# Designing a minibinder against a Bacteroides lipocalin family protein

The target is a lipocalin family protein from Bacteroides, or possibly one domain of it.

Target sequence: MRTIISIILFCLCCSINAQTNTTSSNLLVGTWTFTDNESEKADDCFTKYRFVFQQDNKCSYWHDIGRISTGKSNYHRLIFEGLYDYQNIKKEIIIYINGDKDDILKIIIIKLSNDILIISDEAGNQMNLHKEQ

Starting binder sequence: MKKEEAIKIAKKVLKHPEVKEILKKRGNYKLGNIDYKEEDGEIILEAFLFKQGFVPKRYYANMNNNVLYDEDGEVLIDYFELLLES

In silico complex, binder last:
């Protein structure tokens, strides 16, 4: 009786783990932003940092510039675009800038949830992003 | 000069071994987007270059005088003769 119950519980745990792996692969896709209202506050200027990760492995990175007083972005600067490889096990995003295998940007994922993306570069600079849409 | 031609020239300059050596001494260099600008009769290509972080450095290639500038306006190199090598 106890041996049969133990086998059943083990199989259920395996099934649950398999289901969660598929869900985590979709979390990065979307638009992620952080708004800096402090660094250029004296000039009434904000910068919104925007990462876009698409389902087809395309990505882009933007600086959206606007006035703090109006809250409106009136200049959208494309910083780069490229292809990305989401390495979920390593908690890394590898970006090939302009699809160029020689121009690699490595991004370390500290946290990824439905609405929060915390990333770091190799120099240790961190950005706390929130999901838009 | 057309925008597409100016961008190709700026890419050629920024990837030239001599220019790469200068940029490498300022930090590891990875080329991002290049913006075309036309200001006061001059054609200027603004290039975003990365060291390791999310904050790019801006470099300017002036197509009228063939000079590459850093974001502080300092001359890095006169690239005219580099264009003649190919």

Every structure and binding effect described here is predicted by computation, not measured.

## Step 1

What happens when Q52I replaces a glutamine in the binder's loop with isoleucine?

Result: The predicted effect is positive, and this design becomes the current lead. Q52 only grazes the target, whereas I52 packs against target F51, D121 and M127, a partly hydrophobic patch that probably suits a nonpolar side chain.

The binder also shifts. Its F54 leaves that patch for target N125, its K30 moves from target I104 to L105, its F50 gains target I97, and its N33 loses target L78.

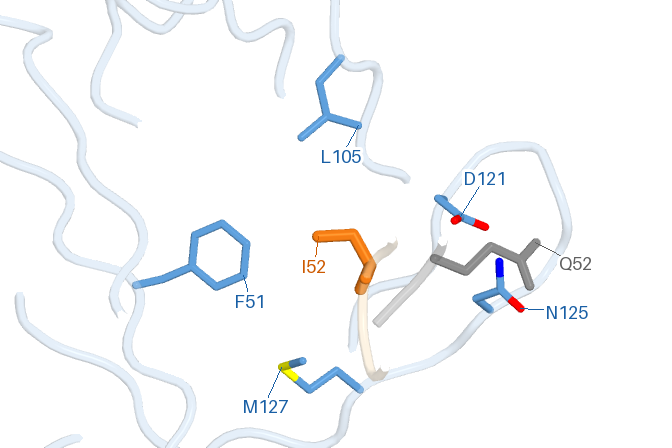
Q52I near target F51, L105, D121, N125 and M127 (blue), with the old side chain in gray, the new one in orange, and the old binder laid onto the new pose. In every panel, a dashed line is a polar contact in that particular model; the text follows the consensus of the predictions, so the two can differ.

## Step 2

How does the binder fare with K15E in its first helix and F54I in its loop?

Result: It is less likely to bind, by the model. K15 forms salt bridges with target D100 and D103, while E15 puts a negative charge beside D103. I54 barely reaches target N125, against which F54 rests. Charge repulsion is a plausible cause, but neither substitution is tested alone.

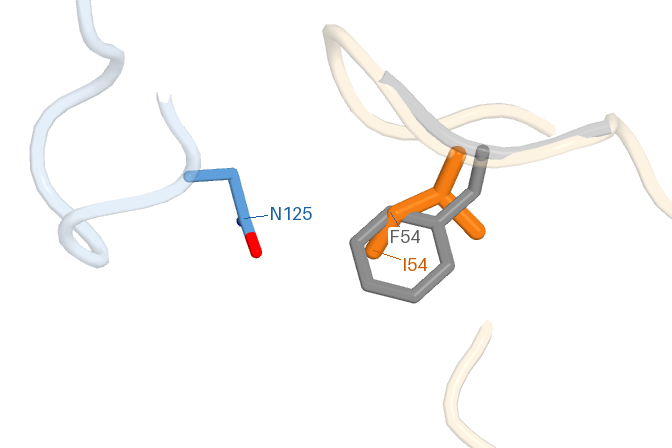
F54I beside target N125.

## Step 3

What does K12E, a charge reversal in the binder's first helix, do?

Result: It is predicted to diminish binding. Neither K12 nor E12 holds a steady contact with the target, so the contacts do not explain the loss.

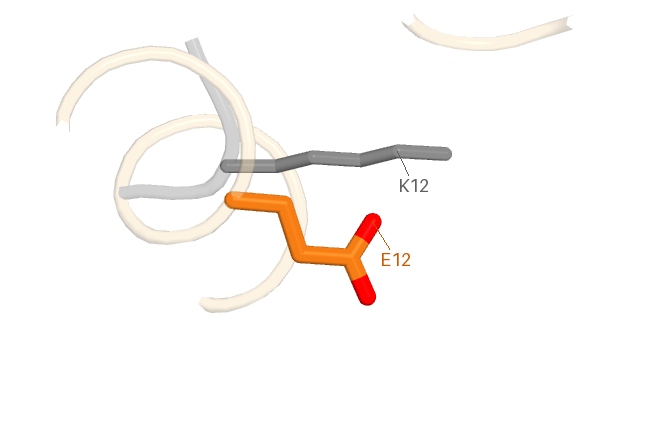
K12E, with no target residue close enough to draw.

## Step 4

What follows from N33E in the binder's first strand?

Result: The predicted effect is negative. E33 keeps the backbone hydrogen bond to target I79 and adds packing against target L78, while binder I52 and G53 gain contact with target Y61. The longer, charged side chain may suit this strand pairing less well, though the contacts show no clear penalty.

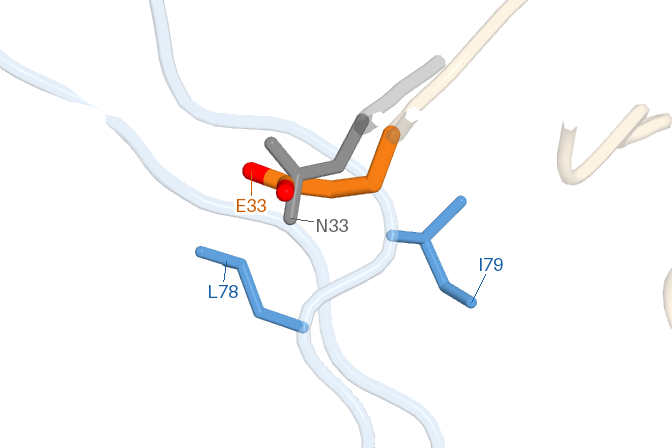
N33E beside target L78 and I79.

## Step 5

What if L31A shortens a side chain in the same strand?

Result: The design is less likely to bind, by the model. Both leucine and alanine only brush the target, near its I97. Elsewhere, binder N33 gains target L78, but binder K15 loses its salt bridge to target D103, so the cost may be indirect.

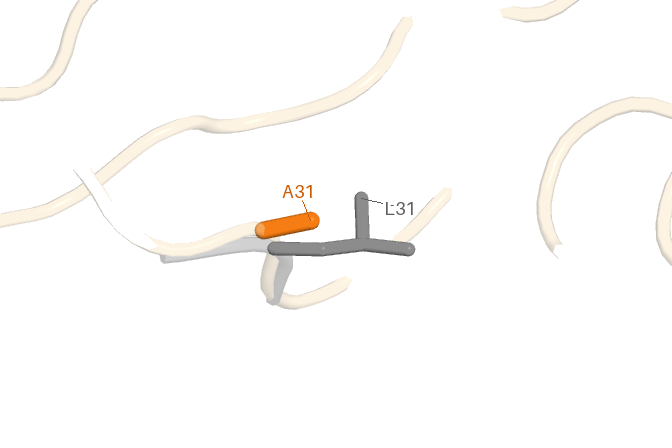
L31A, with no target residue close enough to draw.

## Step 6

How do L31D in that strand and K51A in the binder's loop act together?

Result: They are predicted to diminish binding greatly. In the current lead, L31 lightly touches target I97, and K51 skims target D121 and N125. After the substitutions, the binder cannot be placed with confidence. Along with step 5, this suggests that L31 supports the binder's shape, although K51A may contribute.

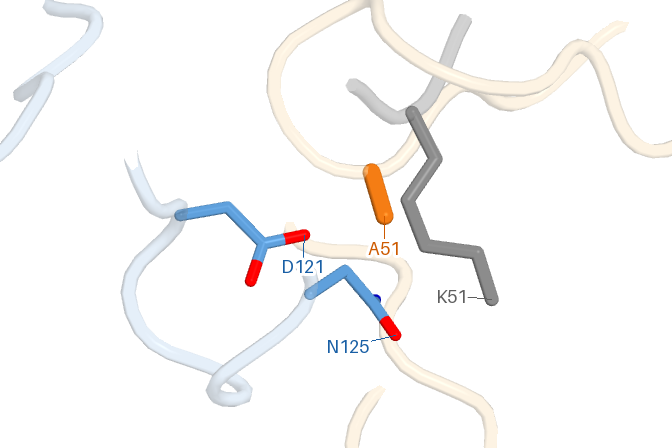
K51A near target D121 and N125.

## Step 7

What comes of making the binder's loop more polar with F54Q?

Result: It is predicted to boost binding, and joins Q52I in the current lead. F54 leans on target N125, whereas Q54 hydrogen-bonds to it. Binder I52 gains packing with N125 too, and target Y61 gains packing from binder F50 and a hydrogen bond from the backbone of binder G53. With I52 in the hydrophobic patch, a polar residue seems better suited to position 54.

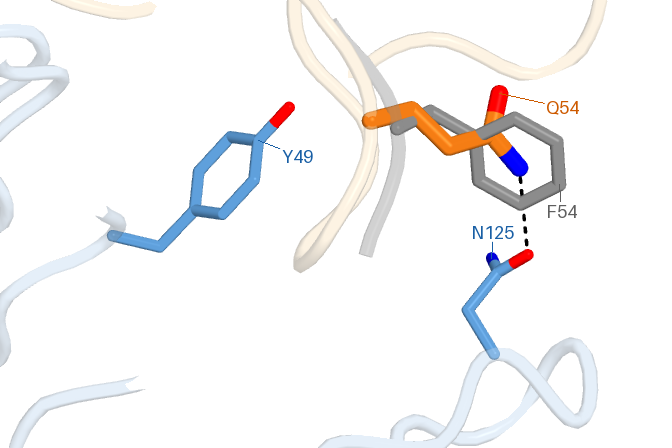
F54Q near target Y49 and N125.

## Step 8

What does adding a hydroxyl through F50Y do in the binder's second strand?

Result: The predicted effect is negative. Y50 still sits against target I79, F80, I97 and L105, but lacks the contact F50 makes with target Y61. Binder N33 and F48 lose their packing with target I79, and binder I52 loses target F51. The hydroxyl probably fits this hydrophobic surface poorly.

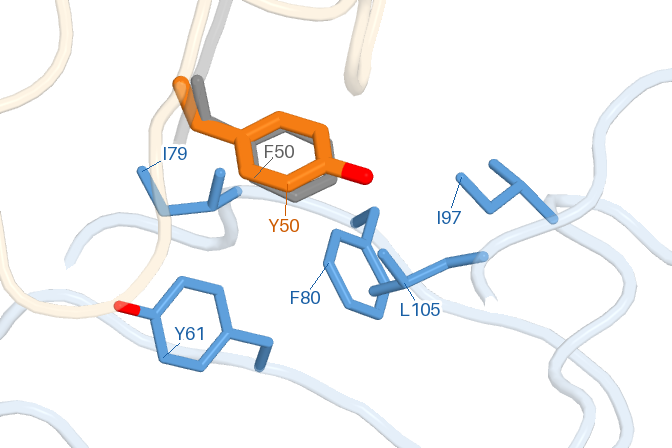
F50Y among target Y61, I79, F80, I97 and L105.

## Step 9

How does the binder's first strand respond to an aromatic ring, through N33Y?

Result: By the model, binding becomes less likely. The backbone hydrogen bond to target I79 survives, but Y33 packs against target L78 instead of I79 and F80, where N33 now rests. Binder F48, F50 and I52 also lose contacts. As with glutamate, the side chain may be too large.

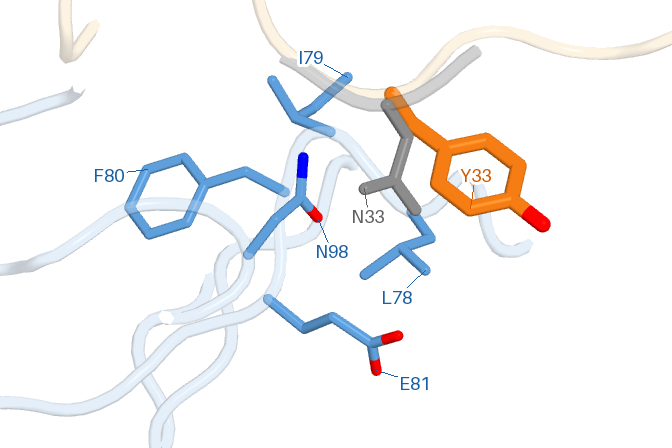
N33Y near target L78, I79, F80, E81 and N98.

## Step 10

What happens with G32A in the binder's first strand and I52L in its loop?

Result: The predicted effect is strongly negative. A32 presses against target I79 and F80, which glycine hardly touches, and L52 keeps isoleucine's partners while adding target S120. However, binder F50 loses target I97, and the hydrogen bonds from binder G53 and Q54 to target Y61 and N125 disappear. Either the added methyl or the altered branching could disturb the fit.

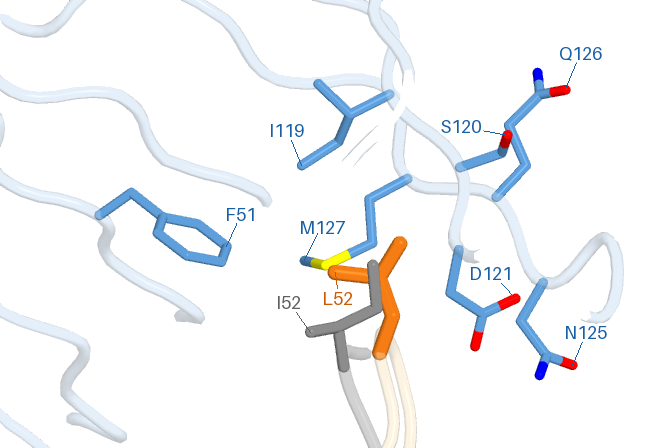
I52L among target F51, I119, S120, D121, N125 and M127.

## Step 11

What about K15N in the binder's first helix with F50M in its second strand?

Result: The design is far less likely to bind, by the model, and no reliable pose emerges. The pair removes both the charge that bridges to target D100 and D103 and the ring that lies against target Y61, I79, F80, I97 and L105. Either loss could matter.

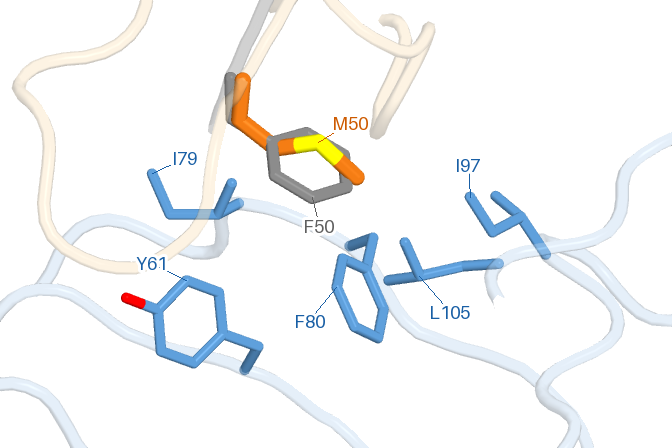
F50M among target Y61, I79, F80, I97 and L105.

## Step 12

What is the effect of I52V, which takes one carbon from the binder's loop?

Result: It is predicted to diminish binding sharply. I52 reaches target F51, I119, D121, N125 and M127, whereas V52 packs only against target L105 and M127. Valine is also nonpolar and branched, but appears too short to fill the patch.

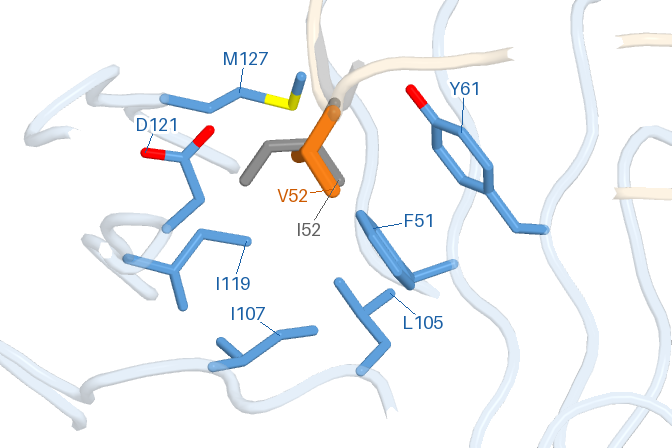
I52V among target F51, L105, I119, D121 and M127.

## Step 13

How do D35N and Y60F, in the binder's first and third strands, affect the design?

Result: The predicted effect is positive, and both enter the current lead. Neither position steadily touches the target before or after, but binder K11 gains a salt bridge to target D100. The benefit is presumably indirect and cannot be assigned to either substitution.

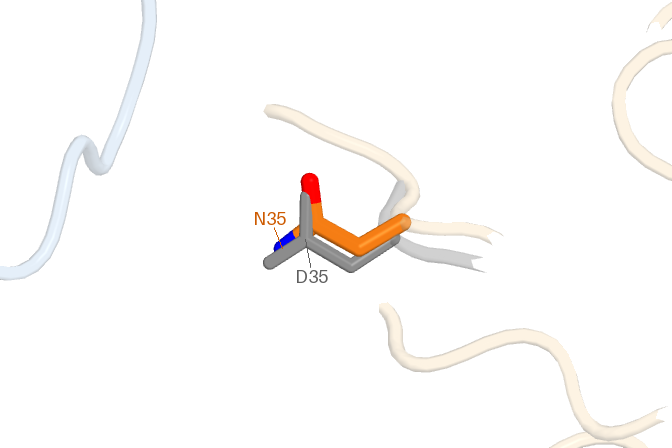
D35N, with no target residue close enough to draw.

## Step 14

What if K11R exchanges one positive residue for another in the binder's first helix?

Result: The predicted effect is about neutral, and the current lead keeps K11. Arginine gives up the salt bridge to target D100 and only grazes target N98, which suggests that this bridge is dispensable.

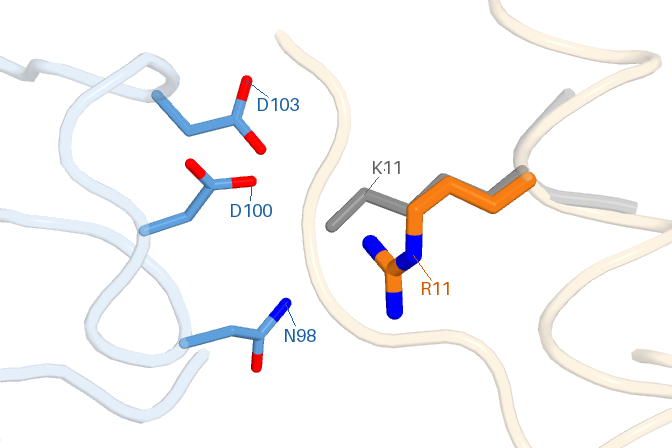
K11R near target N98, D100 and D103.

## Step 15

What do I52Y and V55H do by bringing rings into the binder's loop?

Result: By the model, they make binding much less likely. Y52 trades target I119, S120 and N125 for L105 and I107. H55 lacks the backbone hydrogen bond of V55 to target Y49, although binder G53 gains one. Binder N33 and F50 also lose packing. The added bulk may unseat the loop, but each substitution's share is unknown.

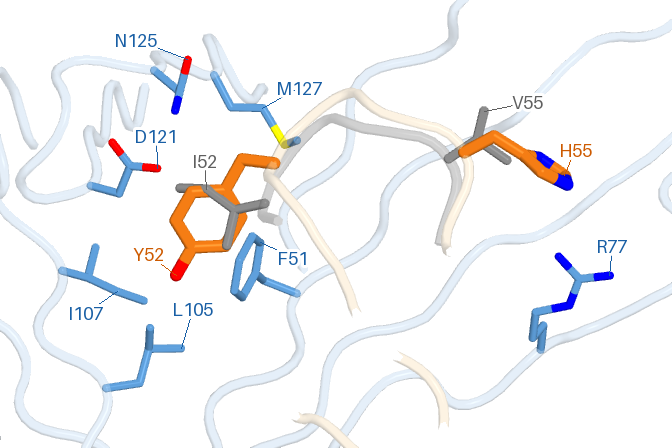
I52Y and V55H near target F51, R77, L105, I107, D121, N125 and M127.

## Step 16

What does L82I do in the binder's third helix?

Result: Predicted binding is essentially unchanged, and L82 stays. Neither side chain has a lasting contact with the target.

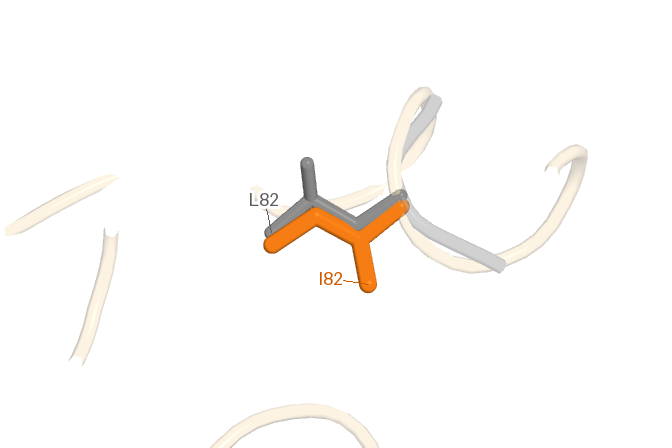
L82I, with no target residue close enough to draw.

## Step 17

How does the binder's loop take a positive charge from Q54K?

Result: The design is about as likely to bind, by the model, and the current lead keeps Q54. K54 loses the hydrogen bond to target N125 and only brushes that residue and target Y49. Polarity may therefore matter more here than that particular bond.

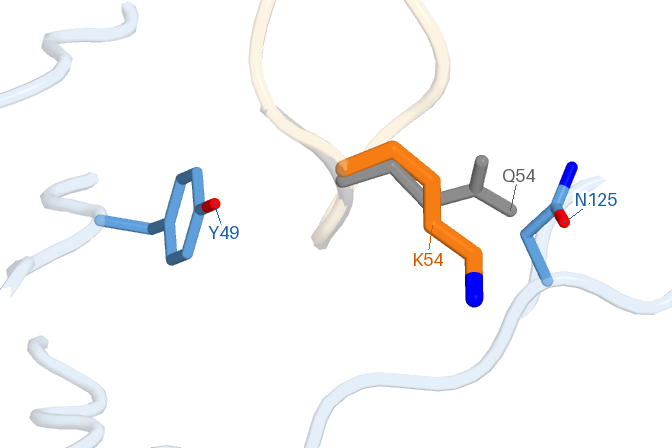
Q54K near target Y49 and N125.

## What the predictions favor

The best design carries D35N, Q52I, F54Q and Y60F. By the model, it is far more likely to bind than the starting design, and its interface is predicted with confidence.

Final binder sequence: MKKEEAIKIAKKVLKHPEVKEILKKRGNYKLGNINYKEEDGEIILEAFLFKIGQVPKRYFANMNNNVLYDEDGEVLIDYFELLLES

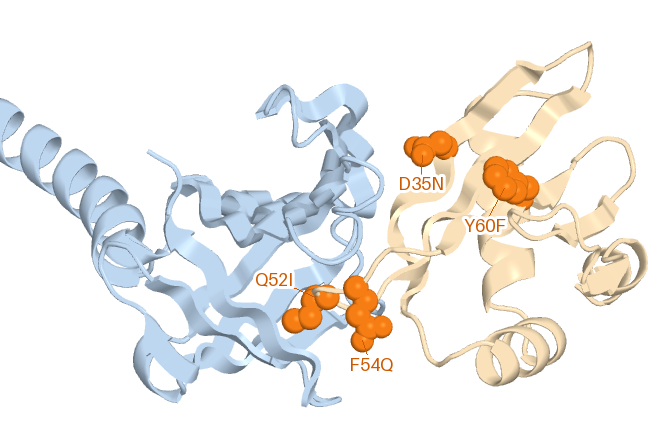
The final complex, with the target in pale blue, the binder in pale orange, and side chains that differ from the start as orange spheres.

The predictions favor a closely fitted hydrophobic center: isoleucine at binder position 52 against target F51, I119 and M127, and phenylalanine at position 50 against target Y61, I79, F80, I97 and L105. Glutamine or valine at 52 and tyrosine at 50 do worse.

Beside this center, binder N33 pairs with the backbone of target I79 and is preferred to glutamate or tyrosine, while binder F48 and P56 also pack against I79. The binder's loop hydrogen-bonds through its backbone to target Y61 and Y49, and does best with polar glutamine or lysine at 54.

The predictions also favor keeping binder K12 and L31, despite their scant contact with the target. Lysine at binder position 15, facing the acidic D100 and D103 of the target, looks worth retaining, as do binder G32 and V55, though that evidence comes only from paired substitutions. Above all, they argue against changes that loosen the fit of binder F50 and I52, even when new contacts appear elsewhere.